# Swapping side chains on a minibinder for a phosphopantetheine attachment site

The target is a phosphopantetheine attachment site from Planctomycetales.

Target sequence: MVDGTFVSESTVNAMNDETTSSPDTSQPPTRSSAEIQNWLLDKLAEELEIDRSQIQVNEPILAQGIDSMHVVAIVAQLEDWLGIRFSSNPLEDYPSIEALSQSLGANDEPG

Starting binder sequence: PPPLPPAARERRMREVAAELKAEAARLVRRGEGSLENLLRLFRRAREATPPHVLNEFPKLPPFMDVYKFARDLKAAQ

This is the structural model for those sequences.
């Protein structure tokens, strides 16, 4: 419990959710599939100006009404956010939000 | 409009990509290679190019290829 050199407690830190090290976990590729899926849903909902609940995570992103420039925008932002570089168009290999997020997730979360 | 033959379509996409790469390189060298500026450049190119050439979504070589070129050029600076 002395984890913290204490901190000051854990208490002062009533929430103790200060993950001071989170921003520096070095490479962003450590994000979970669920986190990536939520991020993609937010981006798609923003681009389509619709509610996230209307987006089908298991259907091709390209079939849901976005144009080719929006795809580049989403892919580019995804690369920047995750700190990775796609060598080809990822939507050709992983066309749905679900497939793409699962392929990119660094976690071992079962789902 | 009628679709281009496959070879002519690939050639046109390559030509558009080369033009866009030159413009994107100019933006990047000036420190203006942000995603927003690249997308603005792509919008201009779309207005100057028949939509069906640029709307072959599974084959987005002009825009995706230019984006990757600019991304790599920025990383080299």
């Amino acid at each position: 419990m002395v984890d913290g050199t204490f901190v000051s407690e854990s208490t002062v830190n009533a929430m103790n959710d200060e993950t001071t090290s989170s921003p520096d976990t070095s490479q962003p590729p450590t994000r979970s599939s669920a986190e990536i899926q939520n991020w993609l849903l937010d981006k798609l909902a923003e681009e389509l100006e619709i509610d996230r609940s209307q987006i089908q995570v298991n259907e091709p992103i390209l079939a849901q009404g976005i144009d080719s420039m929006h795809v580049v925008a989403i892919v580019a932002q995804l690369e920047d956010w995750l700190g990775i570089r796609f060598s080809s168009n990822p939507l050709e290999d992983y066309p749905s939000i679900e497939a793409l997020s699962q392929s990119l997730g660094a976690n071992d979360e079962p789902g | 409009p009628p679709p281009l033959p496959p070879a002519a379509r690939e050639r046109r996409m390559r030509e558009v990509a080369a033009e866009l790469k030159a413009e994107a390189a100019r933006l990047v060298r000036r420190g203006e290679g942000s995603l927003e500026n690249l997308l603005r450049l792509f919008r201009r190119a779309r207005e100057a190019t028949p939509p069906h050439v640029l709307n072959e979504f599974p084959k987005l070589p002009p825009f995706m290829d230019v984006y990757k070129f600019a991304r790599d050029l920025k990383a080299a600076q």

All structures and binding changes described here are computer predictions, with nothing measured in the lab.

## Round 1: F42Y and R71D

The starting design served as the first reference. Phe42, in the binder's second helix, packed against target Met69. Arg71, in its third helix, formed a salt bridge with target Glu79, hydrogen-bonded to the backbone of Phe86 and lay against Arg85 despite their like charges.

Together, the swaps were predicted to destabilize the complex severely, leaving no reliable binding mode, and were dropped. Placing a negative charge near target Glu79 was a plausible cause, but this pair could not separate the two effects.

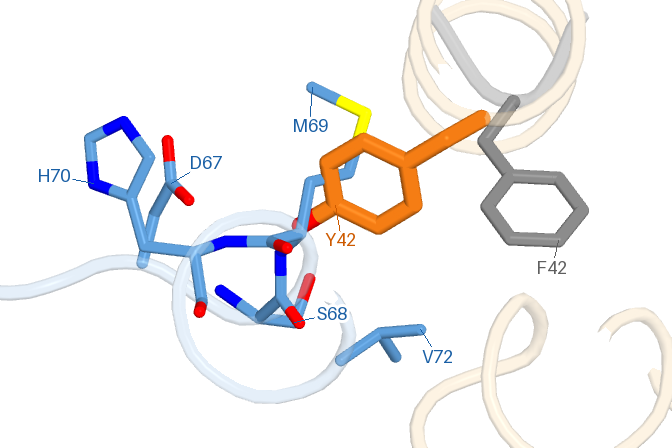
F42Y laid onto the earlier pose near target Met69 and Val72, with the old side chain gray, the new one orange and target residues blue. Each close-up shows one of several predicted models, with close polar atoms joined by dashes; only those that persist from model to model count as bonds in the text.

## Round 2: F57L

Phe57, in the binder's third helix, only grazed target Ser68.

With leucine there, predicted affinity was far lower, and the reference stayed unchanged. The variant could not be placed on the target with confidence. So faint a contact did not explain the loss, though the ring may have supported the binder's own fold.

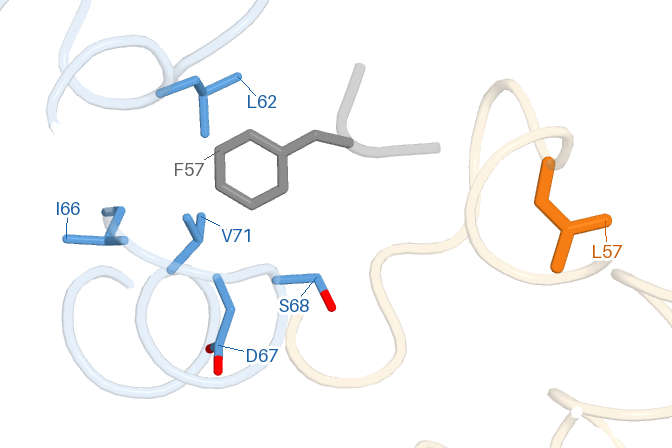
F57L laid onto the earlier pose near target Leu62, Ile66 and Ser68.

## Round 3: R71K

This swap kept the positive charge with which binder Arg71 paired with target Glu79.

Predicted affinity fell sharply, and lysine was discarded. No dependable pose emerged, suggesting that charge alone was insufficient. Arginine's longer reach and branched guanidinium group probably let it engage target Glu79 and the Phe86 backbone at once.

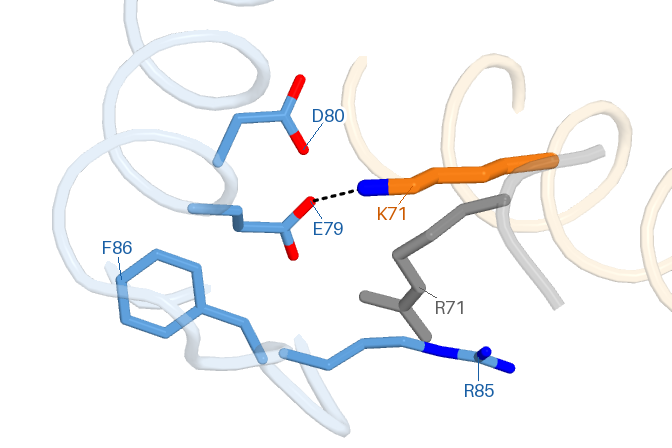
R71K beside target Glu79, Arg85 and Phe86.

## Round 4: F42Y

Here the only change was a hydroxyl added to binder Phe42, the ring resting on target Met69.

The swap was predicted to destabilize the complex greatly and was not kept. Again the binder's placement was uncertain. Burying a hydroxyl without a partner is costly, and this nonpolar spot may have offered neither room nor a hydrogen bond. F42Y alone could therefore have accounted for round 1.

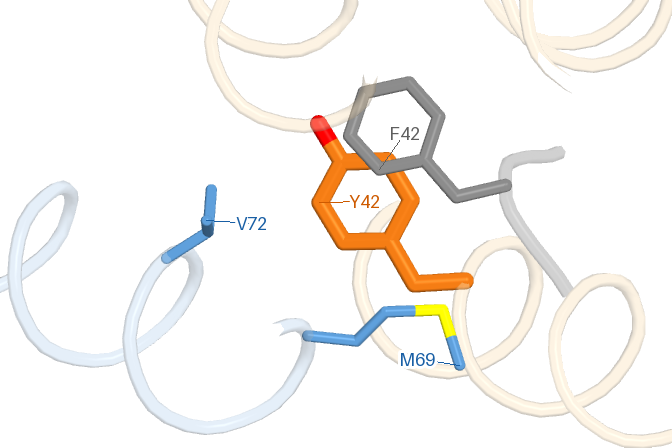
F42Y beside target Met69 and Val72.

## Round 5: P58Y and M64I

Both positions lay in the binder's third helix. Pro58 had no stable contact with the target, whereas Met64 nestled against target Val72, Val75 and Asn89.

The pair gave much lower predicted affinity and was set aside. With no trustworthy pose to inspect, neither swap could be singled out. Isoleucine, shorter and branched near the backbone, may have fitted less well than flexible methionine.

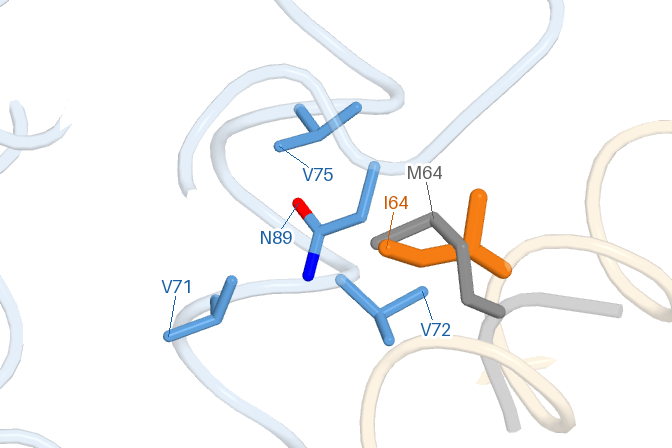
M64I laid onto the earlier pose near target Val72, Val75 and Asn89.

## Round 6: R71F

An aromatic ring replaced binder Arg71, which had spanned target Glu79, Arg85 and Phe86.

A large predicted destabilization followed, so arginine stayed. This variant also lacked a convincing pose. Phenylalanine could supply neither the salt bridge nor the backbone hydrogen bond, reinforcing the inference that the site needed arginine's particular polar geometry.

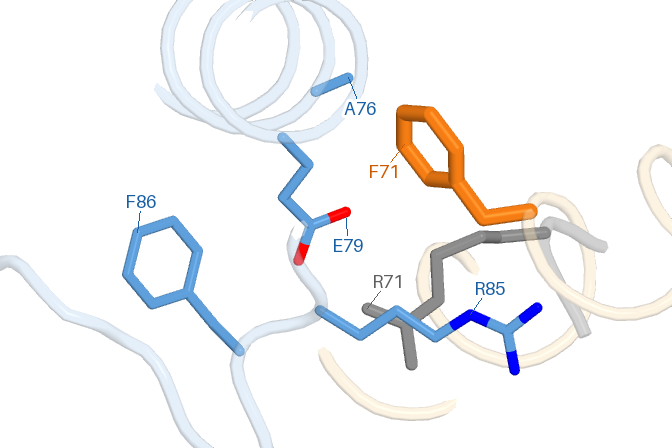
R71F laid onto the earlier pose near target Glu79, Arg85 and Phe86.

## Round 7: L60V

Leu60, in the binder's third helix, rested against target Ser68 and Val71.

Predicted affinity was essentially unchanged, and the reference kept leucine. The shorter valine made no consistent target contact, which suggested that this packing contributed little at that stage.

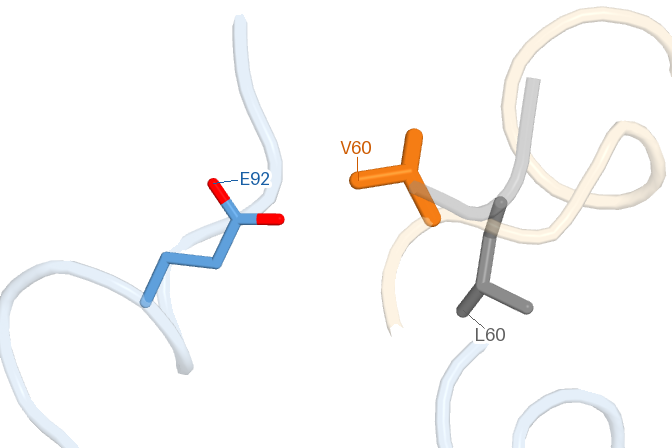
L60V with the old binder laid onto the new pose, near target Glu92.

## Round 8: K68I

Lys68, also in the binder's third helix, hydrogen-bonded to the backbone of Ser87 in a target loop.

Isoleucine was predicted to stabilize the complex, and this variant became the reference. Ile68 packed against target Ser88, while binder Leu60 lost touch with target Val71. An exposed lysine's hydrogen bond competes with water and may have been worth less than a compact nonpolar side chain against the loop.

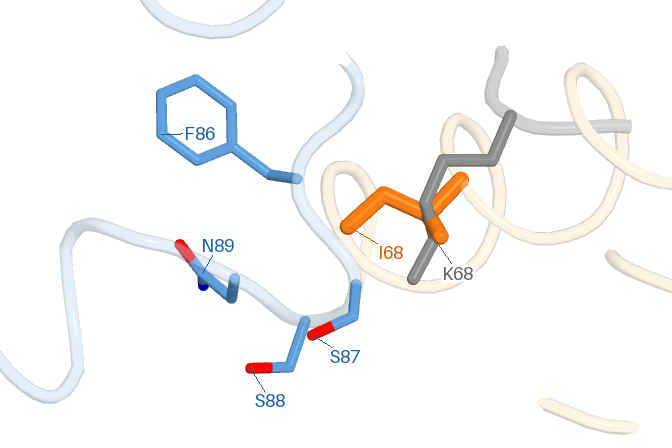
K68I beside target Ser87, Ser88 and Asn89.

## Round 9: M64Y

In the new reference, binder Met64 touched target Val71, Val72, Val75 and Asn89.

Tyrosine lowered predicted affinity drastically and was rejected. It retained target Val72, Val75 and Asn89 and reached Ser88 and Pro90, but lost Val71. Binder Leu39 also gained target Ala73. The added contacts brought no predicted benefit, perhaps because a rigid, polar-tipped ring could not follow the valine surface as methionine did.

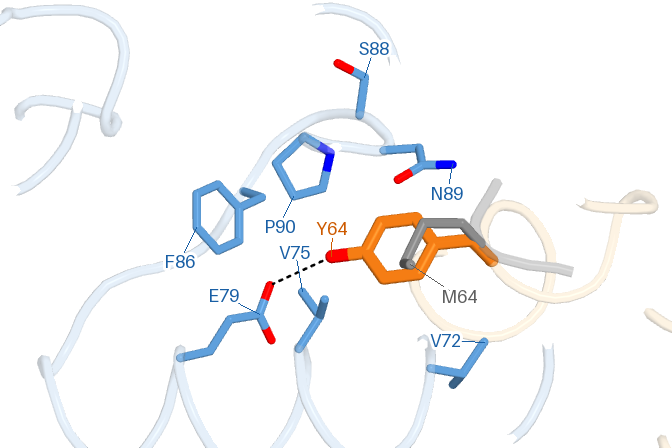
M64Y among target Val72, Val75, Ser88, Asn89 and Pro90.

## Round 10: L39F and M64I

Leu39, in the binder's second helix, packed on target Met69 and Val72. Binder Met64 still lay against the target's valines and Asn89.

Predicted affinity was lower, and neither swap was carried forward. Phe39 added target Ala73, while Ile64 traded target Val75 for Leu91. Elsewhere, binder Phe42 met target Val72, binder Pro58 met target Leu62, and binder Lys59 formed a salt bridge with target Glu92. Both replacements tried at position 64 had now accompanied predicted losses, hinting that methionine fitted best, although L39F could have been responsible here.

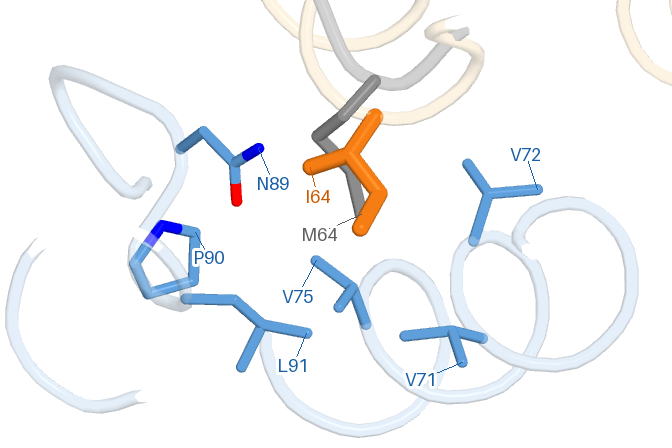
M64I among target Val71, Val72, Val75, Asn89 and Leu91.

## Round 11: D65T

Asp65, in the binder's third helix, just brushed target Asn89.

The swap to threonine was predicted to destabilize the complex and was abandoned. Thr65 had no lasting target contact, but that small change explained little. The lost negative charge, or threonine's poor helix-forming tendency, may have mattered more.

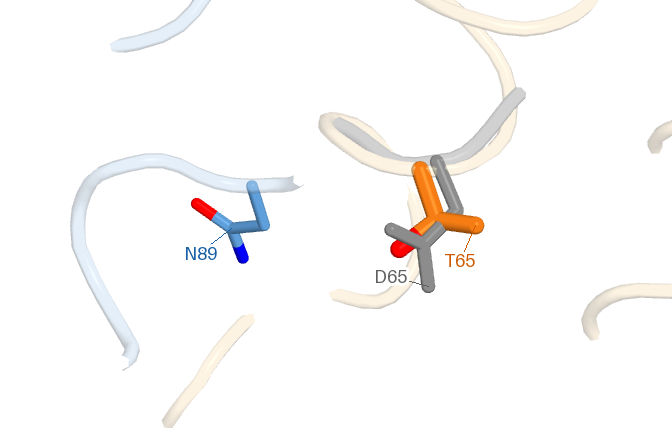
D65T near target Asn89.

## Round 12: P62V and D65E

Binder Pro62, in the third helix, made no regular contact with the target, and nearby Asp65 only skimmed target Asn89.

This pair had higher predicted affinity and became the reference. Neither new side chain touched the target steadily. Instead, binder Leu60 gained packing on target Val71 and Leu91, while binder Met64 lost Val71. Removing a proline and introducing helix-friendly glutamate, which preserved the charge, may have reseated the helix. The credit could not be divided between the swaps.

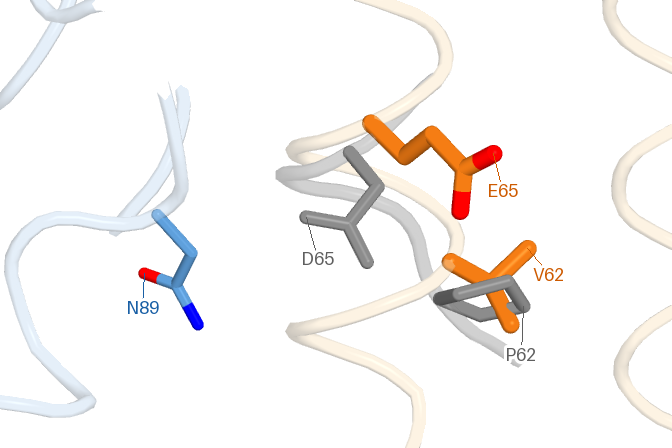
D65E and P62V, with target Asn89.

## Round 13: A75R

Ala75, near the end of the binder's third helix, was in marginal contact with target Arg85.

The predicted stability of the complex hardly moved, so alanine was retained. Arg75 packed against target Arg85 but brought like charges together, and the two effects may have cancelled.

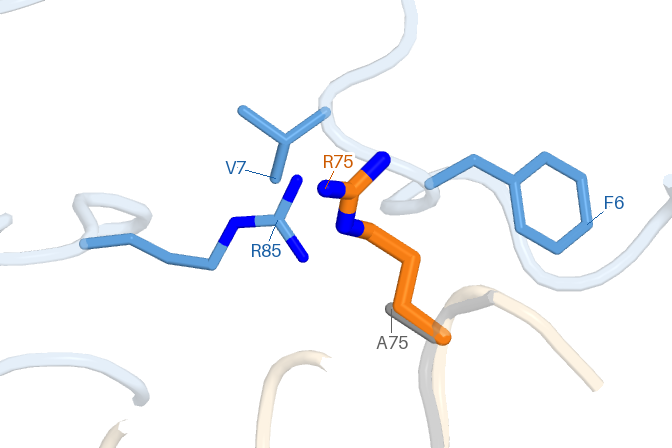
A75R with the old binder laid onto the new pose, near target Phe6, Val7 and Arg85.

## Round 14: F63K

Phe63, in the binder's third helix, leaned on target Met69.

Lysine left predicted affinity about level and was not adopted. It still packed on target Met69 and added a hydrogen bond to Ser68. Its hydrocarbon stem probably stood in for part of the ring, making this position more forgiving than binder Phe42.

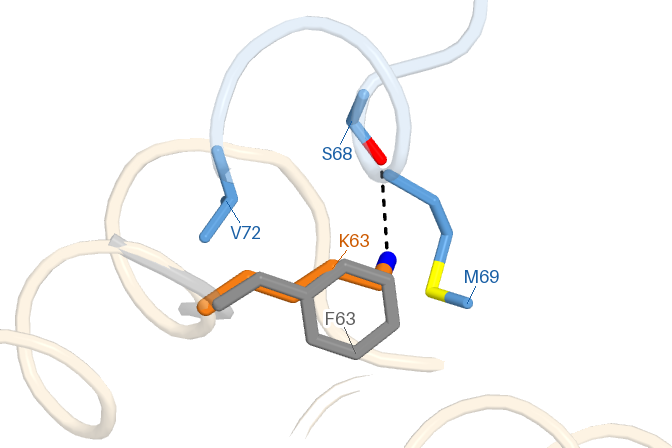
F63K beside target Ser68, Met69 and Val72.

## Round 15: P58D

Binder Pro58, early in the third helix, had no persistent target partner.

Aspartate was predicted to stabilize the complex, giving a new reference. Asp58 made no steady target contact either. However, binder Leu39 gained packing on target Ala73, and binder Arg46 on target Asp67, while binder Glu56 came close to that same like-charged aspartate. The benefit was probably indirect, since aspartate often suits the start of a helix. Proline removal alone was no guarantee, as tyrosine here had accompanied a large predicted loss in round 5.

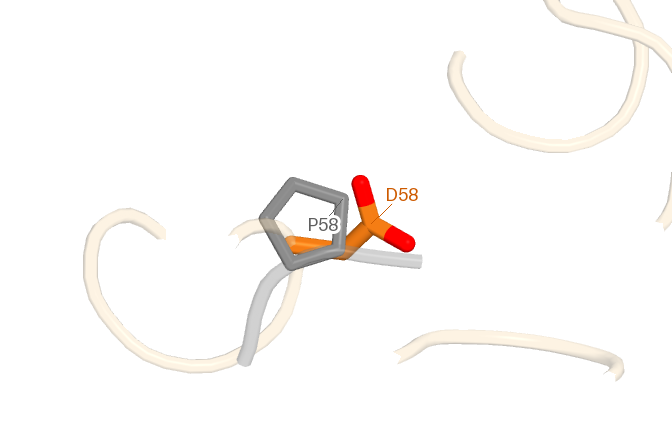
P58D, with no target residue close enough to be drawn.

## Round 16: R43Y and E56H

Arg43, in the binder's second helix, packed on target Met69. Glu56, in the third, lay against the like-charged target Asp67 and hydrogen-bonded to the side chain and backbone of Ser68.

There was no appreciable change in predicted affinity, and the reference stood. Tyr43 kept the Met69 contact. His56 turned to target Leu62, packing against it and hydrogen-bonding to its backbone, while binder Phe63 lost contact with target Ser68. Relief of repulsion and the new interactions may have balanced those given up.

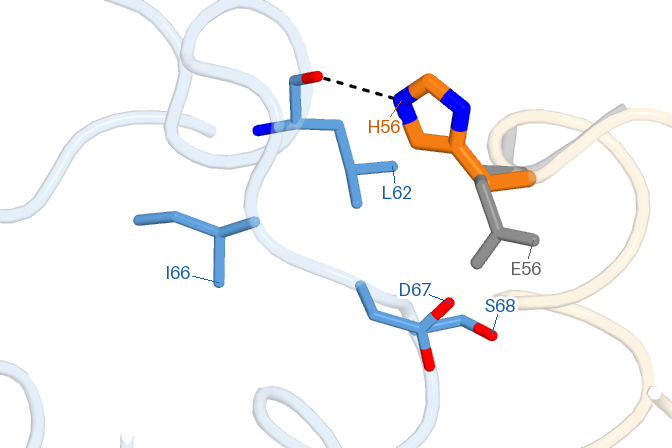
E56H near target Leu62, Asp67 and Ser68.

## What the predictions favored

The best design came from round 15 and carried P58D, P62V, D65E and K68I. Its interface was modelled with confidence, and its predicted affinity was far higher than that of the starting design.

Final binder sequence: PPPLPPAARERRMREVAAELKAEAARLVRRGEGSLENLLRLFRRAREATPPHVLNEFDKLPVFMEVYIFARDLKAAQ

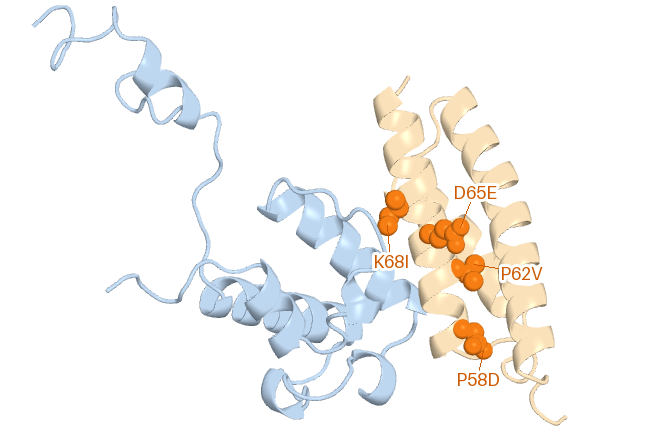
The final complex, with the target pale blue, the binder pale orange and side chains that differ from the start as orange spheres.

The predictions favored nonpolar cover for the target's helical surface from Met69 to Ala76. Binder Leu35, Leu39, Phe42, Met64 and Tyr67 supplied it, with Phe57 and Leu60 reaching target Leu62. Phenylalanine was preferred at 42 and 57, and flexible methionine at 64.

Polar anchors flanked this surface. Binder Arg71 held target Glu79 and the Phe86 backbone, and none of its tested replacements was tolerated. Binder Tyr67 also hydrogen-bonded to Glu79, and Arg46 paired with target Asp67, though neither was varied. Nonpolar isoleucine at binder position 68 suited the target's Ser88 loop. Away from direct contact, the predictions favored aspartate at 58 and the combination of valine at 62 with glutamate at 65, while positions 43, 56, 60, 63 and 75 accepted the swaps tried without gain.

The changes to avoid, on these predictions, were a hydroxyl at binder position 42, a smaller side chain at 57, tyrosine and possibly isoleucine at 64, threonine at 65, and giving up arginine at 71, even for lysine.